# Shaping a minibinder against PqqD

Our target was PqqD from Actinomycetes, a peptide chaperone in pyrroloquinoline quinone biosynthesis.

The target sequence, possibly one domain of the protein: MDITDPTARPRLAPHVRMVFNAARGEHALLSPETVWVINATGAAIVELCDSQRTIAEIGAELRGRYDQVADGDVQRFVADLVTKHGMEVDHG

The starting binder, 84 residues long: PKELVKKLKEILQGKKGPSPKFKNMNFRIYLVEGRPNEAYIEADSLEDLEELKKYLEKFKGIEAEIIDEKFLSVDMNLEEVKEN

Computed backbone of the complex, before any changes:
Amino acid sequence: MDITDPTARPRLAPHVRMVFNAARGEHALLSPETVWVINATGAAIVELCDSQRTIAEIGAELRGRYDQVADGDVQRFVADLVTKHGMEVDHG
Amino acid sequence: PKELVKKLKEILQGKKGPSPKFKNMNFRIYLVEGRPNEAYIEADSLEDLEELKKYLEKFKGIEAEIIDEKFLSVDMNLEEVKEN
């Protein structure tokens, strides 16, 4: 179920990058096989995935900037992308 | 999803297409997960993207927009697409 924990430090996988599609007003992650459209919260999470911040630190920073980021939103977003090979985590 | 890629390749590289220059162009088609009518097309340069956009806009049912130096966003209504 959870393959990440709050102390894990996420980053985009080396083959993945984020772009903004101005025609649709949305961010997307591009991988060699597929485009994943993400929402504003997801884009904000990706911007903080610098392999230095933990999931807990990312969550705290986002809650300081946005009132509506729930506990666990960052963990679920990261876990989903790790499952899809869009992100990697360091556990220590 | 495969139908979109097949149709785009027929339009750009079919033997009766209006412009043979696309047969030798390097481009790659990416499918958008969960959106069967949408794709991104990657090309080597902005100039290639502009040529692709200009050509694709000749078709009813296709919308194309350049989103950065390497990618074109394409929306194709497969039921309406036809050559003008």

The target's site ran mainly along strands and loops from R17 to V37, with K84 contributed by a helix. It offered nonpolar side chains such as L30 and V35, the amide of N21, and charges including R24 and E26.

Every structure here came from a model, and every effect on binding was predicted from those structures, not measured. In each round, we compared a variant with the best design so far, the template. Mutations always refer to the binder.

## Round 1: V32K and E65N

We began with V32K and E65N, and the modelled interface deteriorated sharply. Binder V32 had rested on target V35, and binder E65 on target A23. The variant could not be placed reliably. A charge beside a nonpolar patch may have been costly, but two changes arrived together.

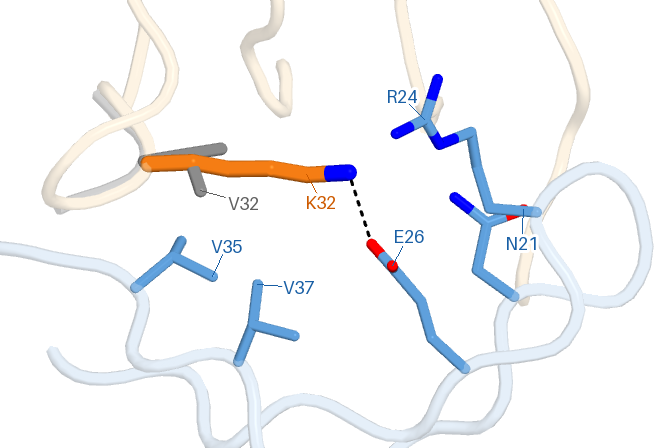
V32K near target R24, E26, V35 and V37, with the old side chain gray, the new one orange and target residues blue. In every panel, a dashed line is a polar contact in that particular model; the text counts only contacts that most of the models share.

## Round 2: V32P

V32P made a poorer predicted binder. Proline still touched target V35, but neighbouring binder L31 lost its backbone hydrogen bond to that residue. Proline's constrained backbone probably disturbed the pairing between strands.

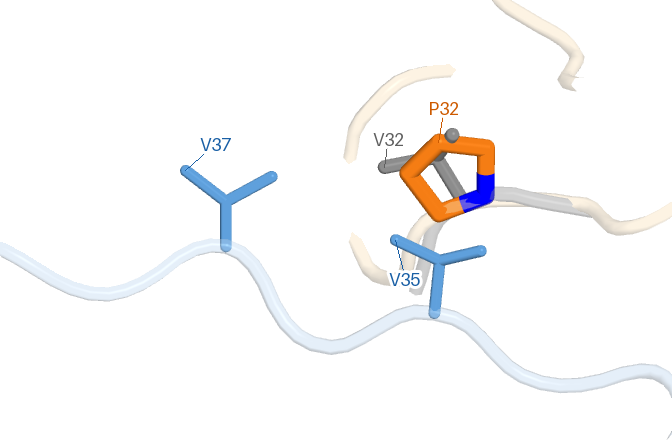
V32P beside target V35 and V37.

## Round 3: V32A

With V32A, predicted binding was weaker. Alanine also kept the contact with target V35, so touching was apparently not enough. Valine's branched side chain likely covered more surface and better supported a strand.

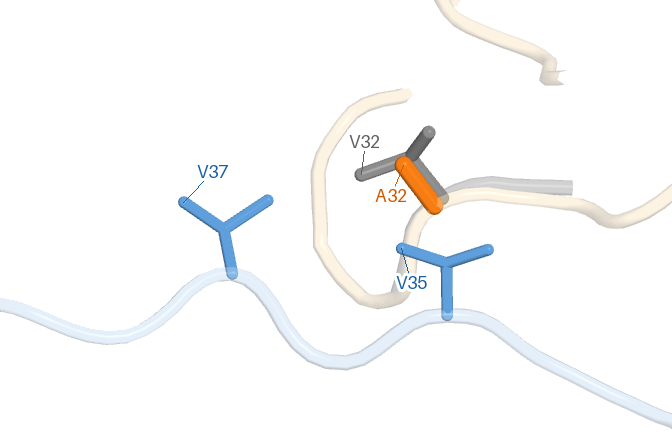
V32A with target V35 and V37.

## Round 4: R35D

R35D brought a predicted loss. Binder R35 had formed a salt bridge with target E26 and lain against V37, despite the like charge of target R24 nearby. Aspartate gave up both contacts and only grazed R24, while binder F71 left target R17. A short acid seemed ill suited here.

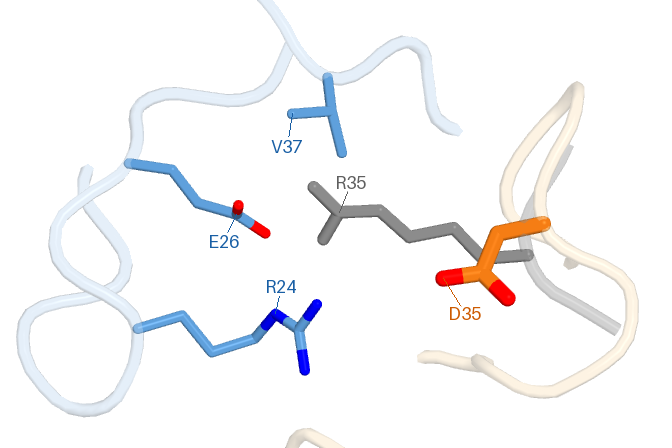
R35D among target R24, E26 and V37.

## Round 5: E38V and S73G

Together, E38V and S73G left the design less likely to bind, by the model. Binder E38 had leaned on target R24 and paired with its charge, whereas valine scarcely reached it. Glycine removed the serine's hydrogen bond to target N21. Either loss could have mattered.

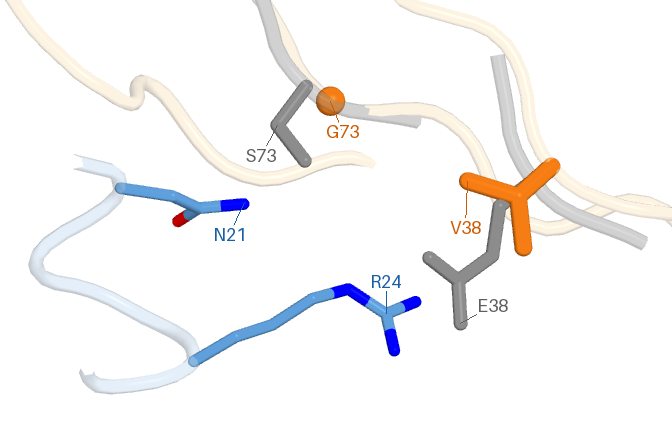
E38V and S73G with target N21 and R24.

## Round 6: E38S, I67H and F71Y

The modelled interface deteriorated with E38S, I67H and F71Y. Histidine added a hydrogen bond to target N21, though binder S73 lost its own. Tyrosine stayed on target L30 and traded R17 for V19, and binder L31 gained a bond to target T34. These additions apparently did not offset the losses, which again included binder position 38's salt bridge to target R24.

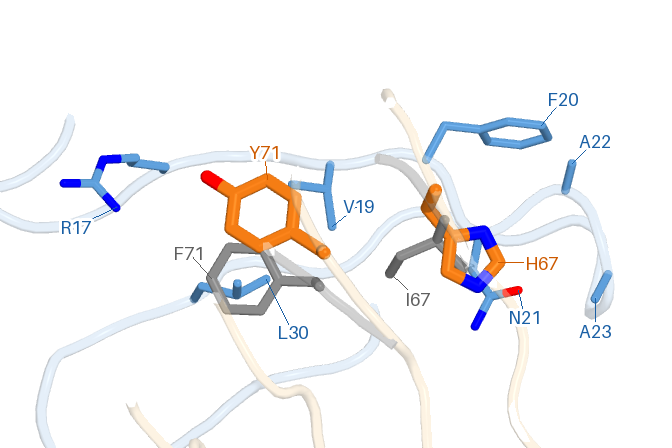
I67H and F71Y near target R17, V19, N21 and L30.

## Round 7: I67M

I67M produced a predicted gain. Like isoleucine, methionine lay against target N21. Elsewhere, binder Y40 picked up target A28, while binder F71 left target R17. The flexible, unbranched side chain may have let the surfaces settle together, though the contacts did not clearly explain the gain. This variant became the template.

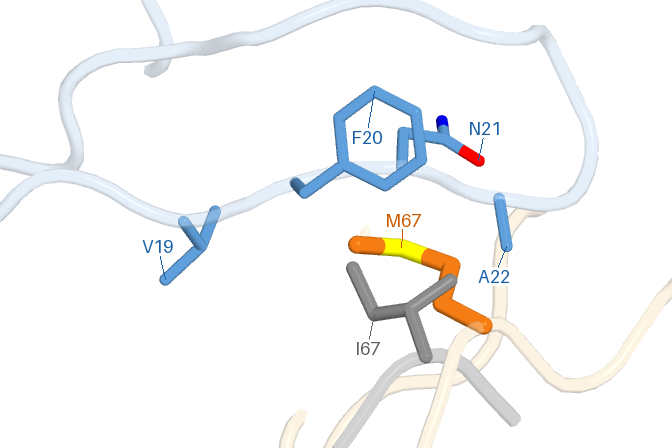
I67M beside target V19, F20, N21 and A22.

## Round 8: Y40L and M67Y

Predicted binding was much weaker with Y40L and M67Y. No dependable complex emerged. Binder Y40 had hydrogen-bonded to target N21 while covering A28, L30 and V35, and leucine offered neither its hydroxyl nor its broad ring. The bulkier tyrosine replacing binder M67 could also have crowded target N21.

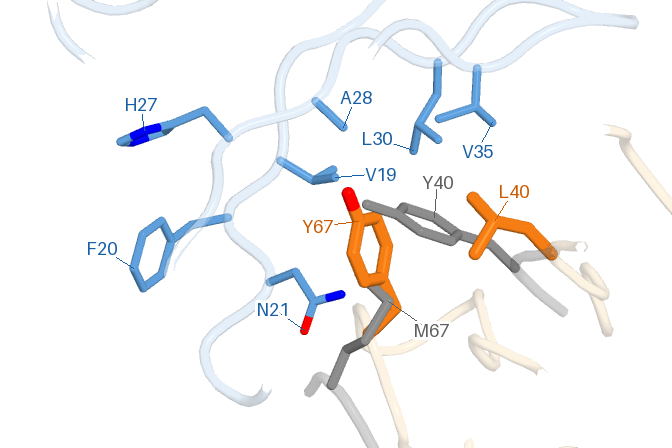
Y40L and M67Y around target N21, A28, L30 and V35.

## Round 9: V32T, E38S and D75L

V32T, E38S and D75L caused a large predicted loss. Threonine still met target V35, and leucine touched target R24, but serine made no lasting contact. The salt bridges from binder E38 and D75 to that arginine were both gone, suggesting that nonpolar contact was a poor substitute for charge pairing.

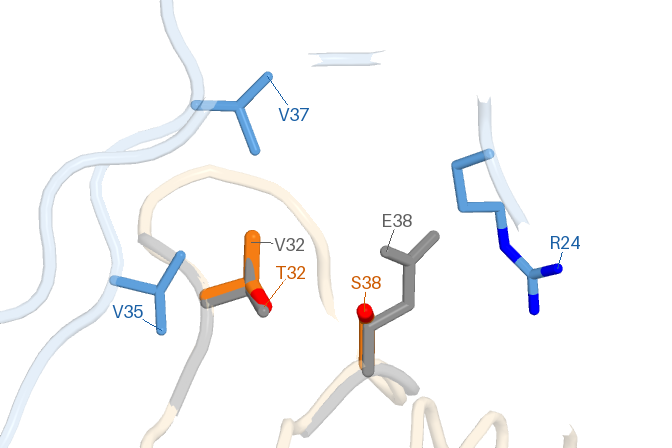
V32T and E38S with target R24, V35 and V37.

## Round 10: R35Y and M67F

R35Y with M67F left predicted binding about unchanged. Tyrosine kept the contact with target V37, shedding both the attraction to E26 and the like-charge encounter with R24. Phenylalanine reached target F20 as well as N21. Gains and losses may have cancelled, and we kept the template.

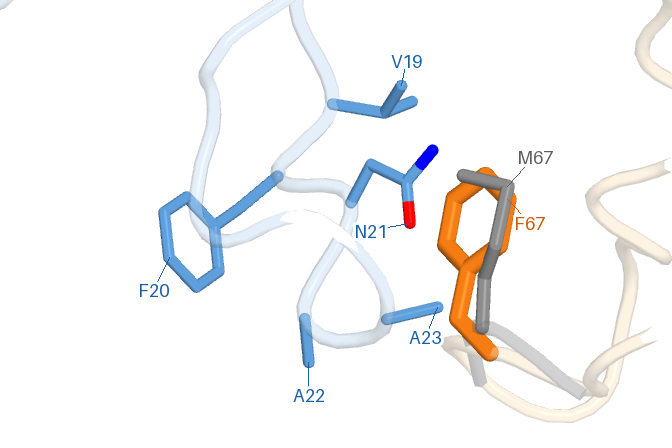
M67F near target F20, N21 and A22.

## Round 11: E33M, Y40L and F71G

Combining E33M, Y40L and F71G gave a far poorer predicted binder. The model found no convincing placement. Binder E33 had hydrogen-bonded to target W36 and paired with K84, roles methionine was unsuited to fill. The other mutations removed both rings that had rested on target L30, leaving several possible causes.

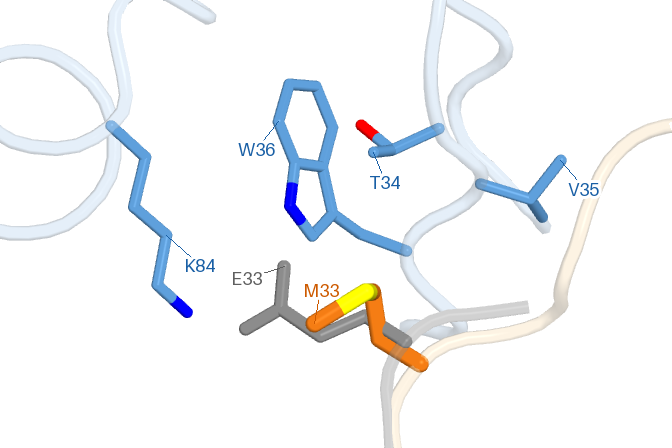
E33M with target T34, V35, W36 and K84.

## Round 12: E33P, Y40K and E65G

With E33P, Y40K and E65G, the modelled interface deteriorated severely. Its arrangement was again uncertain. Binder E33 had bonded to the backbone of target V35, and proline lacks the amide hydrogen used in strand pairing. Lysine put a charge where the tyrosine had covered nonpolar surface. Binder E65 had only brushed target A23.

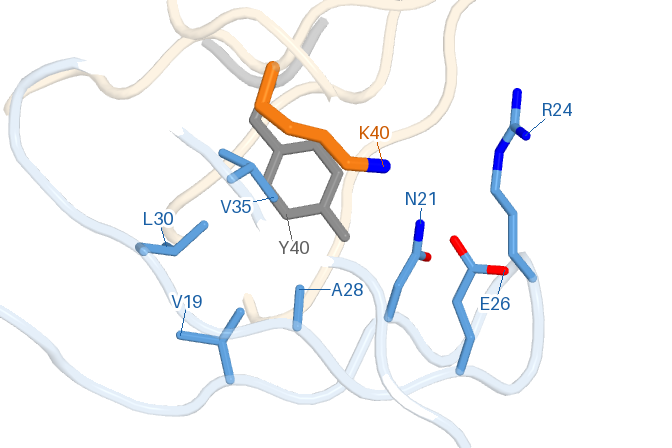
Y40K among target N21, A28, L30 and V35.

## Round 13: Y30F

Y30F made essentially no difference to predicted binding. Tyrosine had touched target L30, S31, E33 and V35, while phenylalanine touched L30 and P32. Binder Y40 and F71 also lost contact with target L30 and V19, respectively. The hydroxyl appeared dispensable, but the template stayed.

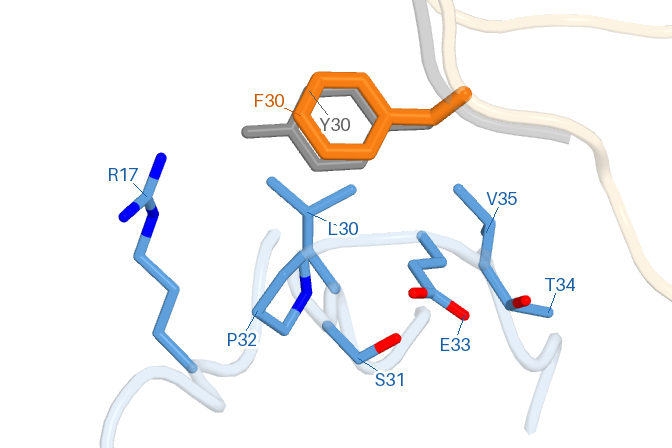
Y30F beside target L30, S31, P32, E33 and V35.

## Round 14: V32L and E38L

After V32L and E38L, the design was far less likely to bind, by the model. No trustworthy pose was found. One leucine changed the shape facing target V35, and the other removed an acid that had paired with target R24. We could not separate their effects.

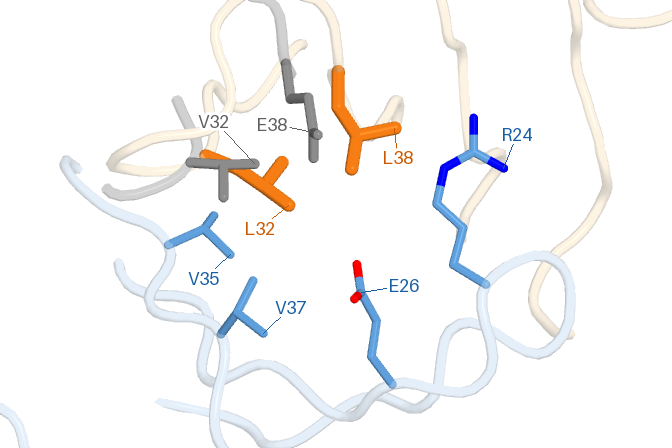
E38L and V32L near target R24, E26, V35 and V37.

## Round 15: L31W and E38W

A steep predicted loss followed L31W and E38W. The variant lacked a credible docked structure. Binder L31 had bonded to the backbone of target E33 and V35. Large rings might have obstructed that pairing, and tryptophan could not replace binder E38's charge at target R24.

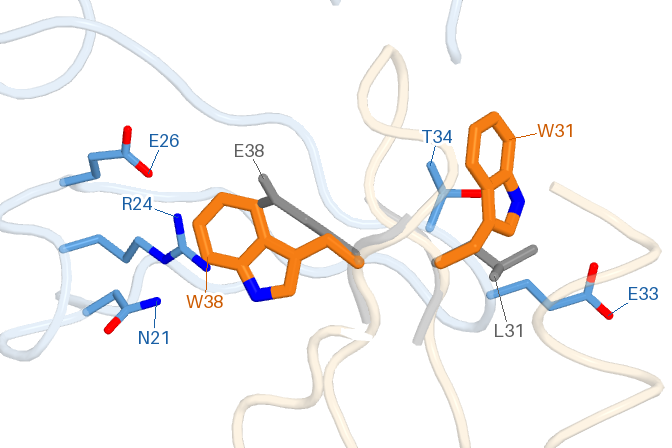
L31W and E38W with target R24, E26, E33 and T34.

## Round 16: Y30F, V32A and E42Y

Y30F, V32A and E42Y made predicted binding much weaker. The pose was unresolved. Alone, Y30F had been neutral and V32A unfavorable. Here tyrosine also removed the acid by which binder E42 had paired with target R17, which may have compounded the smaller contact at target V35.

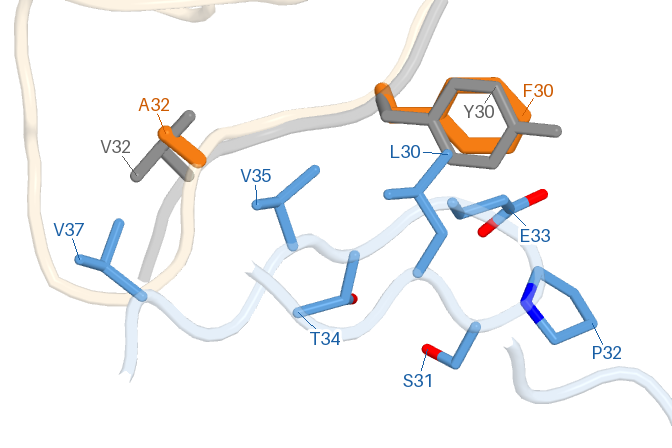
Y30F and V32A, laid onto the earlier design's pose, near target L30, P32 and V35.

## Round 17: R35I and E38S

The modelled interface deteriorated greatly with R35I and E38S. Isoleucine held on to target V37 but could not pair with E26, and serine lost target R24. Binder E33's salt bridge to target K84 disappeared too. Losing these charge pairs together probably explained much of the decline.

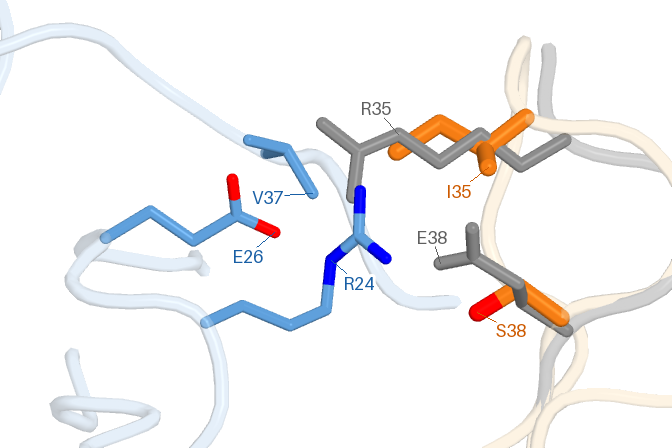
R35I and E38S among target R24, E26 and V37.

## Round 18: L31R and S73D

L31R and S73D yielded a better predicted binder. Arginine preserved the backbone bonds to target E33 and V35. Aspartate kept serine's hydrogen bond to target N21 and added a salt bridge to R24. That pairing was a plausible source of the gain, though neither mutation was tested alone. Both entered the template.

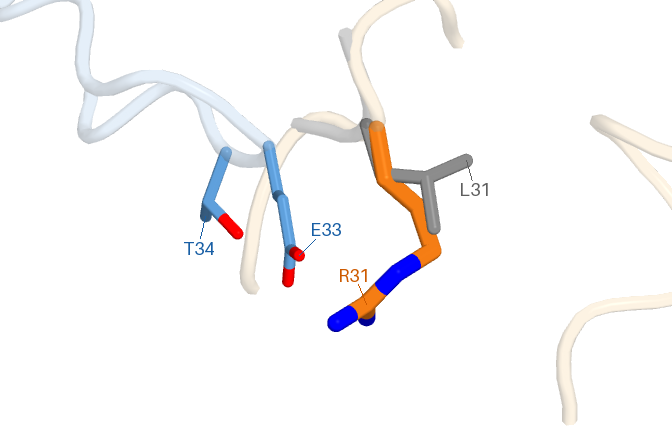
L31R beside target E33 and T34.

## Round 19: Y30F, E65S and F71H

With Y30F, E65S and F71H, the modelled interface improved. Phenylalanine matched tyrosine's contacts, from target L30 to V35, and serine, like glutamate, only skimmed target A23. Histidine kept target L30 but lost V19, while binder R28 came near the like charge of target R17. The contacts did not account for the gain. All three mutations were carried forward.

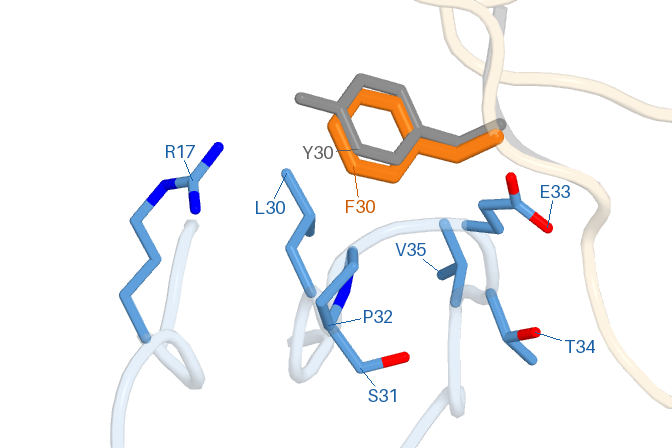
Y30F with target L30, S31, P32, E33 and V35.

## The resulting design

The best design carried Y30F, L31R, E65S, I67M, F71H and S73D. It was a far better predicted binder than the start, with a confidently modelled interface.

Its sequence: PKELVKKLKEILQGKKGPSPKFKNMNFRIFRVEGRPNEAYIEADSLEDLEELKKYLEKFKGIEASIMDEKHLDVDMNLEEVKEN

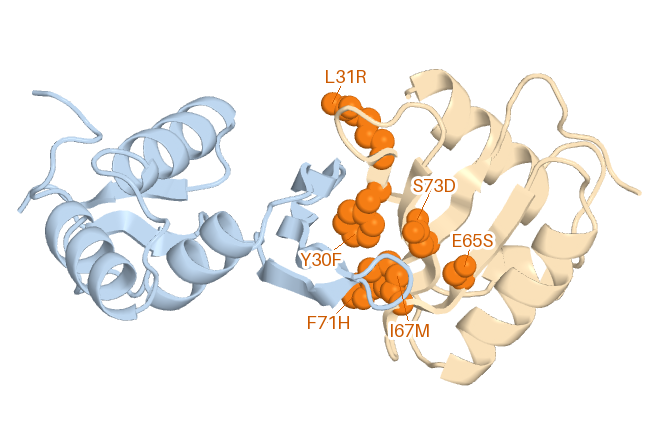
The final complex, with the target pale blue, the binder pale orange and side chains that differ from the start as orange spheres.

## What this target wants

The predictions favor a binder whose positions 31 and 33 pair with the target backbone at E33 and V35. Between them, valine suited binder position 32 better than alanine or proline.

They also favor acids facing the target's positive charges: binder E38, D73 and D75 around target R24, binder E33 at target K84, and binder E42 at target R17. Every variant replacing binder E33, E38, E42 or D75 was a poorer predicted binder, although each carried other mutations.

For packing, the predictions favor tyrosine at binder position 40, bridging target N21 and the nonpolar patch, and methionine over isoleucine at binder position 67. Rings at binder positions 30 and 71 covered target L30. Binder position 35 accepted arginine, or tyrosine alongside M67F, against target V37.

The changes to avoid, by the model, are an aspartate at binder position 35, proline in the pairing segment, and nonpolar replacements for the acids around target R24.